# Side-chain replacements in a minibinder against a carboxyltransferase

The target, a biotin-dependent carboxyltransferase from a Chloroflexota bacterium (possibly one domain of it): MEHHRPHRYGPVRPAATAPGALPTGGSPSVRAGVIEVVSGGTWTTIQDRGRPGWERYGVSPGGPADWFSAAAANALVGNDPDAALVECTLMGPTLRFRREATVALMGGETLAIENGIAFPLAAGAELKIGRVRRGLRTYVAVRGGIAVPRVMGSRALCQLGRFGGGFGRPLEVGDQLPVGKATAQPPPPLPLPKGRGLRSGGGRFLKRLPLVGPWEVRVMAGPHTSAFGADDFARFLNTAFPVTPRANRMGMRLRAPGFRVQATEILTTPVTQGAVQVTPSGEAIVLLAEHQTTGGYPVIATVISADWPLLGQARPGDTIHFREVSLAEAQRARSRLDGWFGQ

The starting binder, 92 residues long: MSKEFKQLARKFGDLLTEDFVLGMQAEHALATNSPKVPKIKKEYKEVLKKQRETLKEMKKLLDPDDKEAMELYKINKEMYKENIKDFKELFG

Co-folded model of the target and the binder:
């Protein structure tokens, strides 16, 4: 029994609600109130593929920090790989299901449910995700997809803008999440490629990306090489970078003792996810899914999209090493991961 | 590196992850004028206190001849200094 509008983080108390669930967007195929948030965990949001095409207005594309695990969790339950789901950081939520549901977990490991399987829940069941024990982020997909309203084409939370994700904020106690209709029954088992799981949610998803360091992250040389000294890129590739806890305004900040570059000032320029900026003090900043759309620091390297999931699972205190790859290798690496989804 | 030193290093790493989440919570709560700000600030202070205490214990076990342990301690000490600076930037 609850209330809601984008429940703001300001000084007001949550309001008591009238009957009815949070907005479902008016779709007749959406089942309101299927999931109640019993506890929100430490940072739990709704993510989907994000909202590309709004960068020129200062809106980052967003989306899951670990796109591969998100897609795999959705595939396990027969959802579109880009369907909206729950992203949990460090300590996950407790969710109560008012109806029978099928769920799957991928990404960081917890003690709740084994990753890589579709798991049935009876009506009334509570799923306690708990602490992420290996990795940083766990993804919870629900068959039918989380059906919070779209904003600018996406159901994902835009944290900075305080919109999307159902509530314009992380999940809190008492929130209710609508679930969409399953769009197809799982097909009969098909012959599987060797070492792959079922795509429609009936079996196992076997592919696992690393969840613990040390991390090797593949890059291509950035567009601002003339802004750096002749040896700076080579030194960058030979440096072990500790991950700092400063990740949420500037991306993932990395700081190796003694790492310095000879860098010249550049004009503010468009930046993309995966860009590795270097500050005058020698701190490296890896731009993540909700990064700013422009920046003033020179970019020494760009992380290939196949390795963005690793950045989503690296913890503060872990160490990252960068390895240069060609464009062709970057494209092949991404294609191998996409192949787990029939791409 | 001793077993005890490794255990403290893991504890410090866990505290850094808590720091990360508290930083996100603090930024959000401050931006929205949340009534949760005092609670988040208190929790953040406690995590920073535990970081400092863990560093003190690591220093007691530090073997000057163990280059890996010395480098790890130096890295963690620098991170702690930056985390204190971040806390001050958030809360004044």
């Amino acid at each position: 029994m609850e209330h809601h509008r984008p429940h703001r983080y300001g000084p007001v108390r949550p309001a008591a609600t009238a009957p009815g669930a949070l907005p479902t967007g008016g779709s007749p195929s959406v089942r309101a109130g299927v999931i109640e948030v019993v506890s929100g965990g430490t940072w739990t949001t709704i993510q989907d593929r994000g909202r590309p095409g709004w960068e020129r207005y200062g809106v980052s594309p967003g989306g899951p920090a670990d796109w591969f695990s998100a897609a795999a969790a959705n595939a396990l339950v027969g959802n579109d790989p880009d369907a909206a789901l729950v992203e949990c950081t460090l300590m996950g939520p407790t969710l109560r299901f008012r109806r029978e549901a099928t769920v799957a977990l991928m990404g960081g490991e917890t003690l709740a449910i084994e990753n890589g399987i579709a798991f049935p829940l009876a009506a009334g069941a509570e799923l306690k995700i708990g602490r992420v024990r290996r990795g940083l982020r766990t993804y919870v997909a629900v068959r039918g997809g989380i059906a919070v309203p779209r904003v600018m084409g996406s159901r994902a939370l835009c944290q900075l803008g305080r919109f999307g994700g159902g509530f314009g904020r992380p999940l809190e106690v008492g929130d209710q999440l609508p679930v969409g209709k399953a769009t197809a029954q799982p097909p009969p088992p098909l012959p599987l490629p060797k070492g792959r799981g079922l795509r429609s949610g009936g079996g196992r998803f076997l592919k696992r990306l690393p969840l613990v360091g040390p991390w090797e992250v593949r890059v291509m040389a950035g567009p601002h090489t003339s802004a750096f000294g002749a040896d700076d890129f080579a030194r960058f590739l030979n440096t072990a970078f500790p991950v700092t806890p400063r990740a949420n305004r500037m991306g993932m900040r990395l700081r190796a003792p003694g790492f310095r570059v000879q860098a010249t000032e550049i004009l503010t320029t468009p930046v993309t996810q995966g860009a590795v900026q270097v500050t005058p003090s020698g701190e490296a900043i890896v731009l993540l899914a909700e990064h700013q759309t422009t920046g003033g620091y020179p970019v020494i390297a760009t992380v290939i999209s196949a390795d963005w999931p690793l950045l989503g699972q690296a913890r503060p205190g872990d160490t990252i090493h960068f390895r240069e790859v060609s464009l062709a290798e970057a494209q092949r690496a991404r294609s191998r991961l996409d192949g787990w989804f029939g791409q | 590196m001793s077993k005890e030193f490794k255990q403290l290093a893991r504890k410090f790493g866990d505290l850094l992850t808590e720091d990360f989440v508290l930083g996100m919570q603090a930024e959000h709560a401050l931006a929205t004028n949340s009534p949760k700000v005092p609670k988040i600030k208190k929790e953040y202070k406690e995590v920073l206190k535990k970081q400092r205490e863990t560093l003190k214990e690591m220093k007691k076990l530090l073997d000057p001849d163990d280059k890996e342990a010395m480098e790890l301690y130096k890295i963690n000490k620098e991170m702690y200094k930056e985390n204190i600076k971040d806390f001050k930037e958030l809360f004044g």

The binder's helix 1 lies across target Thr42, Trp43, Leu90, Leu136 and Pro316, with Arg131 and Arg315 within reach. Helix 3 follows the target from Pro242 to Arg246, and both helices meet its Pro245. Every structure and binding effect described here is computed, not measured.

## p.Leu16Val, p.Val21Ile and p.Pro35Ile

What follows from two replacements in helix 1 and one in a loop? The variant is predicted to weaken binding sharply, so the starting design remains the running best. Originally, binder Leu16 rests on target Pro245 and Pro316, Val21 rests on Thr42 and Leu90, and Pro35 has no lasting contact. The variant cannot be placed reliably on the target, and no single replacement can be blamed.

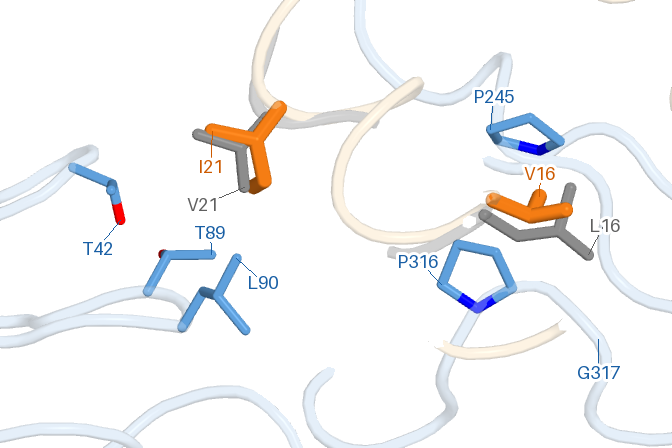
The p.Val21Ile and p.Leu16Val replacements, overlaid on the earlier pose near Thr42, Leu90, Pro245 and Pro316, with old side chains gray, new ones orange and target residues blue. Each close-up shows one of several predicted models, with close polar atoms joined by dashes; the text follows the consensus of the predictions, so the two can differ.

## p.Asp19Asn

Does removing a charge from helix 1 matter? Computed binding goes up greatly, making this the running best. Binder Asp19 lies against target Pro245, whereas Asn19 has no steady partner. The binder shifts, forming salt bridges from its Glu82 to target Arg255 and its Glu89 to Arg246, while Asp86 loses its bridge to Arg246. Removing a carboxylate from beside a nonpolar ring may permit better seating.

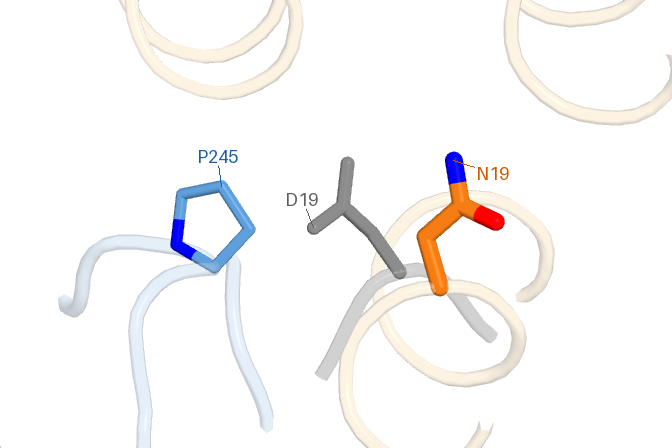
The p.Asp19Asn replacement beside target Pro245.

## p.Thr17Phe

How does an aromatic ring fare at position 17 of helix 1? It comes out far behind in the prediction and is dropped. Binder Thr17 sits against target Leu90 and Pro316, but with Phe17 no dependable binding arrangement emerges. The ring is probably too large for that space.

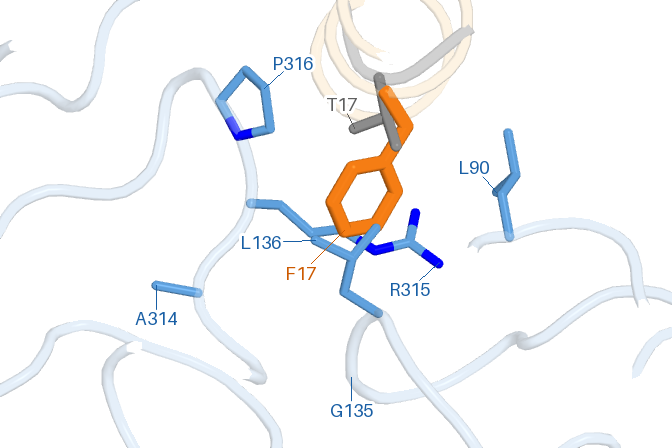
The p.Thr17Phe replacement, overlaid on the earlier pose near target Leu90, Arg315 and Pro316.

## p.Val21Ala, p.Glu82Lys and p.Glu89Ala

What if a valine in helix 1 shrinks while helix 3 loses two acids? The combination is predicted to destabilize the complex severely, and the running best stands. Beforehand, binder Val21 touches target Thr42 and Leu90, while Glu82 and Glu89 pair with Arg255 and Arg246. The variant's placement is uncertain. Reduced packing, lost charge pairing and a lysine facing an arginine could each contribute.

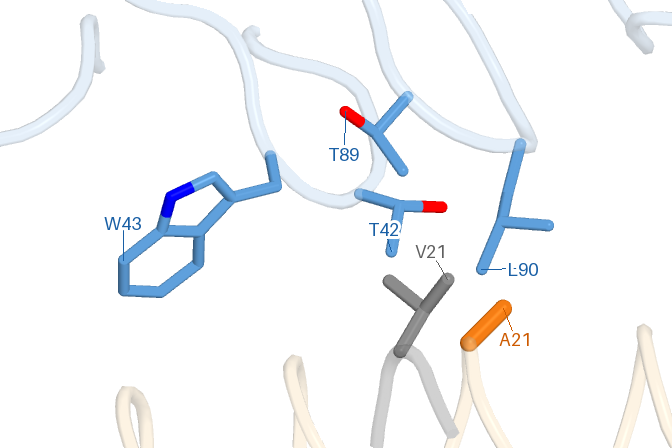
The p.Val21Ala replacement near target Thr42, Trp43 and Leu90.

## p.Asn83Asp

What does an added acid do in helix 3? Computed binding goes down, so Asn83 stays. Both side chains lie on target Pro245, and binder Asp86 even regains its salt bridge to Arg246. The contacts alone do not explain the loss, though burying a charge against proline may be costly, as at position 19.

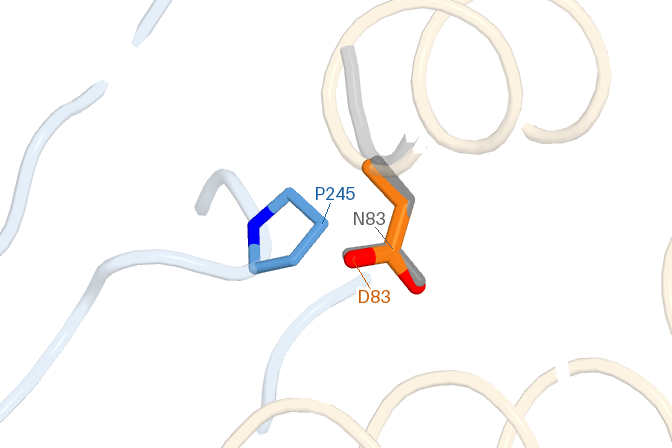
The p.Asn83Asp replacement beside target Pro245.

## p.Phe20Met

Can a flexible chain stand in for the ring at position 20 of helix 1? The replacement is predicted to strengthen binding and joins the running best. Binder Met20 keeps the contacts of Phe20 with target Leu136, Ala247 and Pro316, and also reaches Pro245. Further along, binder Met24 now touches target Asn248, to which Glu27 forms a hydrogen bond. Methionine may mold to this nonpolar patch better than a rigid ring.

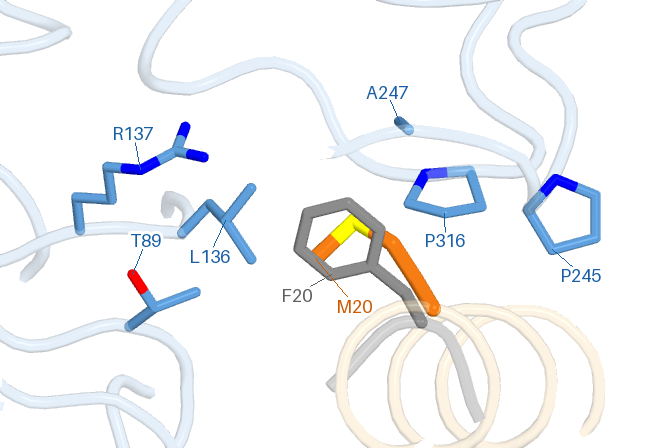
The p.Phe20Met replacement among target Leu136, Pro245, Ala247 and Pro316.

## p.Ile75Val, p.Met79Leu and p.Asp86Val

How do three aliphatic replacements in helix 3 fare together? The variant comes out ahead in the prediction, and all three are carried forward. Their target partners are unchanged: Pro242 for Val75, Pro242 and Thr244 for Leu79, and Arg246 for Val86. Binder Glu82 stops packing against Arg255 but keeps the salt bridge. These contacts reveal neither the reason for the gain nor which replacement supplies it.

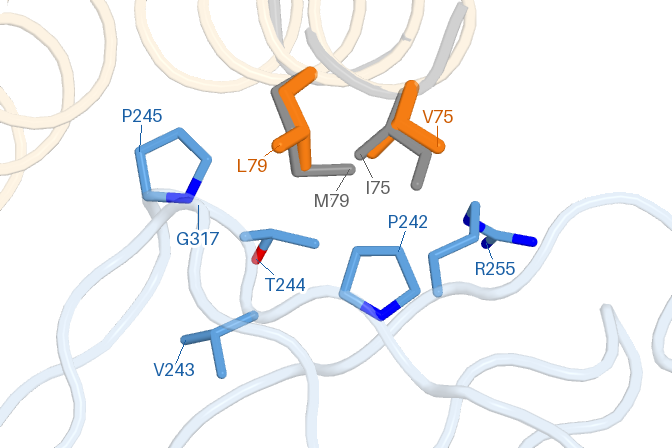
The p.Met79Leu and p.Ile75Val replacements near target Pro242, Thr244 and Pro245.

## p.Val86Asp

What happens when position 86 returns to aspartate? Computed binding is essentially unchanged, and the running best keeps Val86. Both residues lie against target Arg246, but Asp86 adds a salt bridge to it, as does binder Glu27. The attraction may merely offset the cost of stripping water from these charges. This suggests that the preceding gain owes more to position 75, 79 or both.

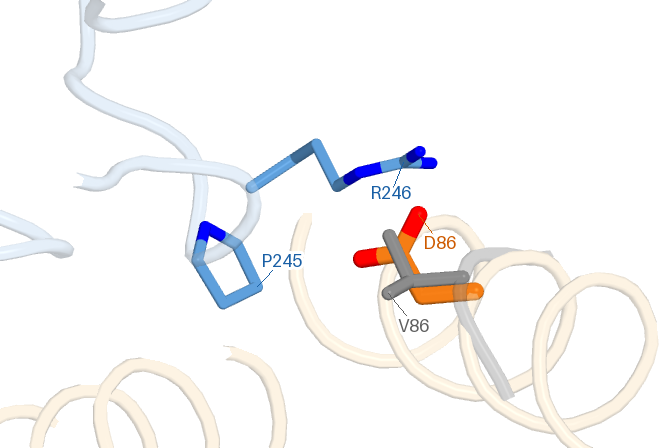
The p.Val86Asp replacement beside target Pro245 and Arg246.

## p.Asp14Tyr

What comes of trading an acid in helix 1 for an aromatic ring? The trade is predicted to weaken binding and is not kept. Binder Asp14 forms a salt bridge with target Arg315, whereas Tyr14 leans on Leu90 and Arg131. Binder Thr17 also loses touch with Arg315, and Glu18 loses its bridge to Arg131. The new packing apparently cannot repay those losses.

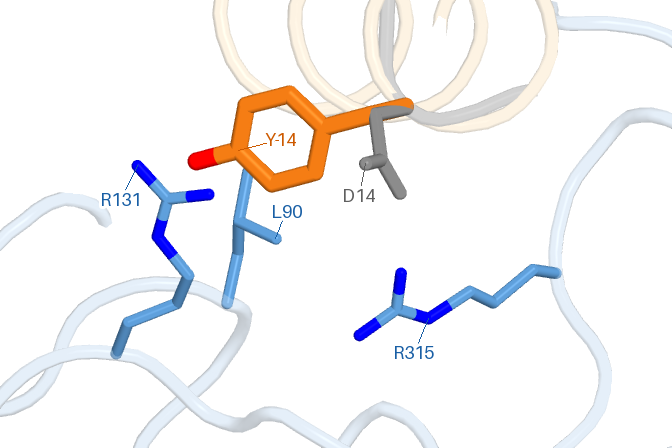
The p.Asp14Tyr replacement near target Leu90, Arg131 and Arg315.

## p.Ala31Glu

Does a glutamate late in helix 1 make a difference? Predicted binding holds about level, so Ala31 stays. Either residue hydrogen-bonds to target Arg162 through the binder's backbone, and Glu31 adds no salt bridge. A main-chain contact plausibly cares little which of these side chains is attached.

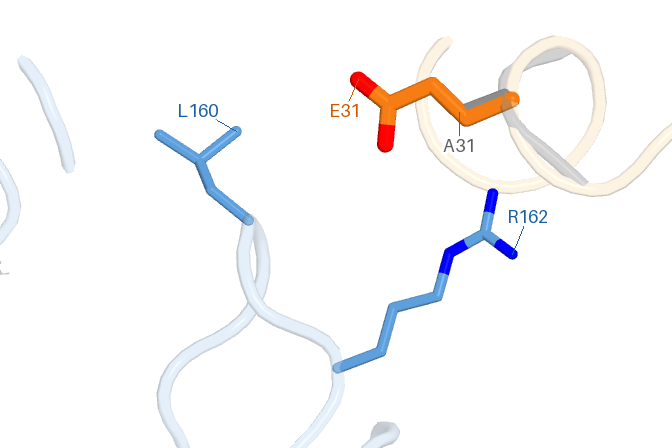
The p.Ala31Glu replacement near target Leu160 and Arg162.

## p.Asp14Glu, p.Val21Ile and p.Glu82Gln

How much do three conservative replacements across helices 1 and 3 matter? Computed binding goes down steeply, and none is retained. Binder Glu14 only grazes target Arg131, giving up Asp14's bridge to Arg315. Gln82 touches Arg255 without Glu82's salt bridge, though it also removes a like charge near target Glu283. Ile21 adds Thr89 to valine's partners, Thr42 and Leu90, while binder Thr17 leaves Arg315 and Pro316. Lost charge pairing or crowding at position 21 could be responsible, but the effects cannot be separated.

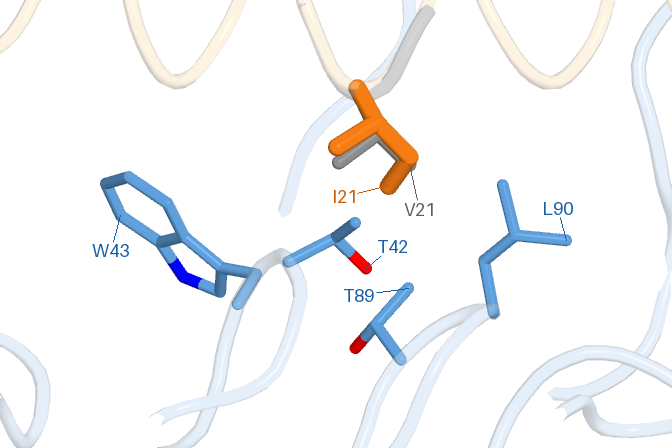
The p.Val21Ile replacement among target Thr42, Trp43, Thr89 and Leu90.

## p.Val21Glu

How does position 21 of helix 1 respond to a charge? The variant is predicted to destabilize the complex greatly, so Val21 remains. Binder Glu21 still touches target Thr42 and Leu90, adding a hydrogen bond to Thr42 and a salt bridge to Arg131. Other contacts appear too, including a bridge from binder Glu27 to Arg246. However, Asp14 loses target Arg315, and Thr17 loses Arg315 and Pro316. The longer, charged chain seems to dislodge this stretch of helix, at a cost the new contacts cannot cover.

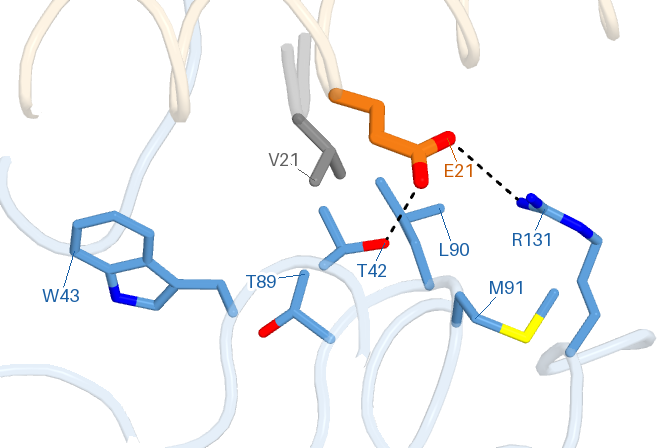
The p.Val21Glu replacement near target Thr42, Leu90 and Arg131.

## p.His28Arg

What does a longer, basic side chain do late in helix 1? It comes out roughly even in the prediction, and the running best keeps His28. The histidine rests on target Trp43, while Arg28 also reaches Arg169 and Pro170 and forms a salt bridge with Glu172. Repulsion from Arg169 may cancel those gains.

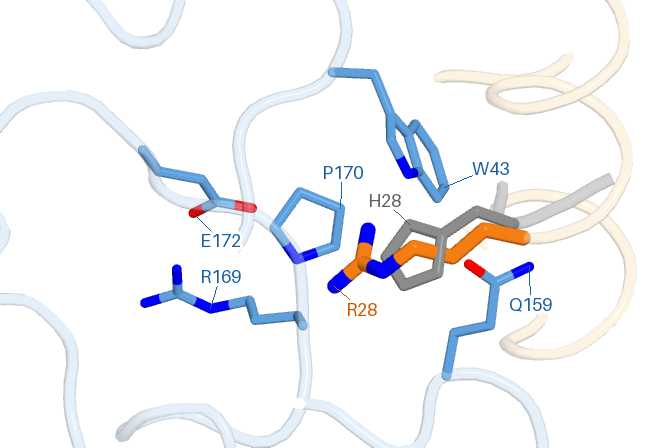
The p.His28Arg replacement near target Trp43, Arg169, Pro170 and Glu172.

## p.Leu79His

How does a polar ring compare with leucine in helix 3? The variant comes out behind in the prediction and is set aside. Binder Leu79 covers target Pro242 and Thr244, whereas His79 trades Pro242 for Pro245. Binder Glu82 also moves against Pro245, and His28 gains Arg169, but Leu16 and Met20 lose Pro245 and Thr17 loses Pro316. Histidine may displace helix 1 from a proline that both helices share.

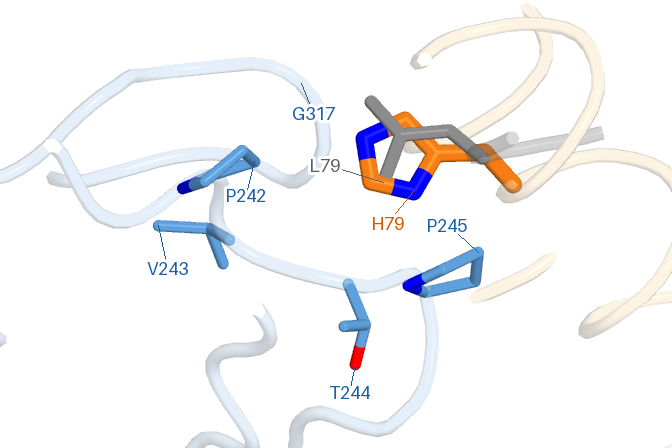
The p.Leu79His replacement near target Pro242, Thr244 and Pro245.

## The resulting design

The best design overall carries p.Asp19Asn, p.Phe20Met, p.Ile75Val, p.Met79Leu and p.Asp86Val. It comes out far ahead of the start in the prediction, with a confidently modelled interface.

Its sequence: MSKEFKQLARKFGDLLTENMVLGMQAEHALATNSPKVPKIKKEYKEVLKKQRETLKEMKKLLDPDDKEAMELYKVNKELYKENIKVFKELFG

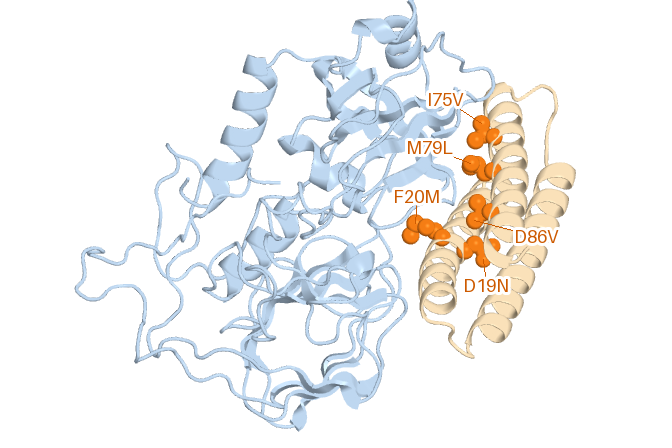
The whole final complex, with the target pale blue, the binder pale orange and side chains that differ from the start as orange spheres.

## What this target wants from a binder

The predictions favor modestly sized, uncharged side chains at the center. In helix 1, that means Leu16 and flexible Met20 against target Pro245 and Pro316, small Thr17 between Leu90 and Pro316, and Val21 against Thr42 and Leu90. In helix 3, aliphatic Val75 and Leu79 cover target Pro242. Near Pro245, binder positions 19 and 83 do better with asparagine than aspartate.

Around this center, the favored design pairs acids with target arginines: Asp14 with Arg315, Glu18 with Arg131, Glu82 with Arg255 and Glu89 with Arg246. Of these binder positions, only 14 is tested alone. Positions 28, 31 and 86 tolerate the alternatives tried.

The predictions argue against large aromatic rings at 14 and 17, glutamate at 21 and histidine at 79. An added salt bridge does not guarantee better computed binding, especially when it comes at the expense of helix 1's hold on target Arg315 and Pro316.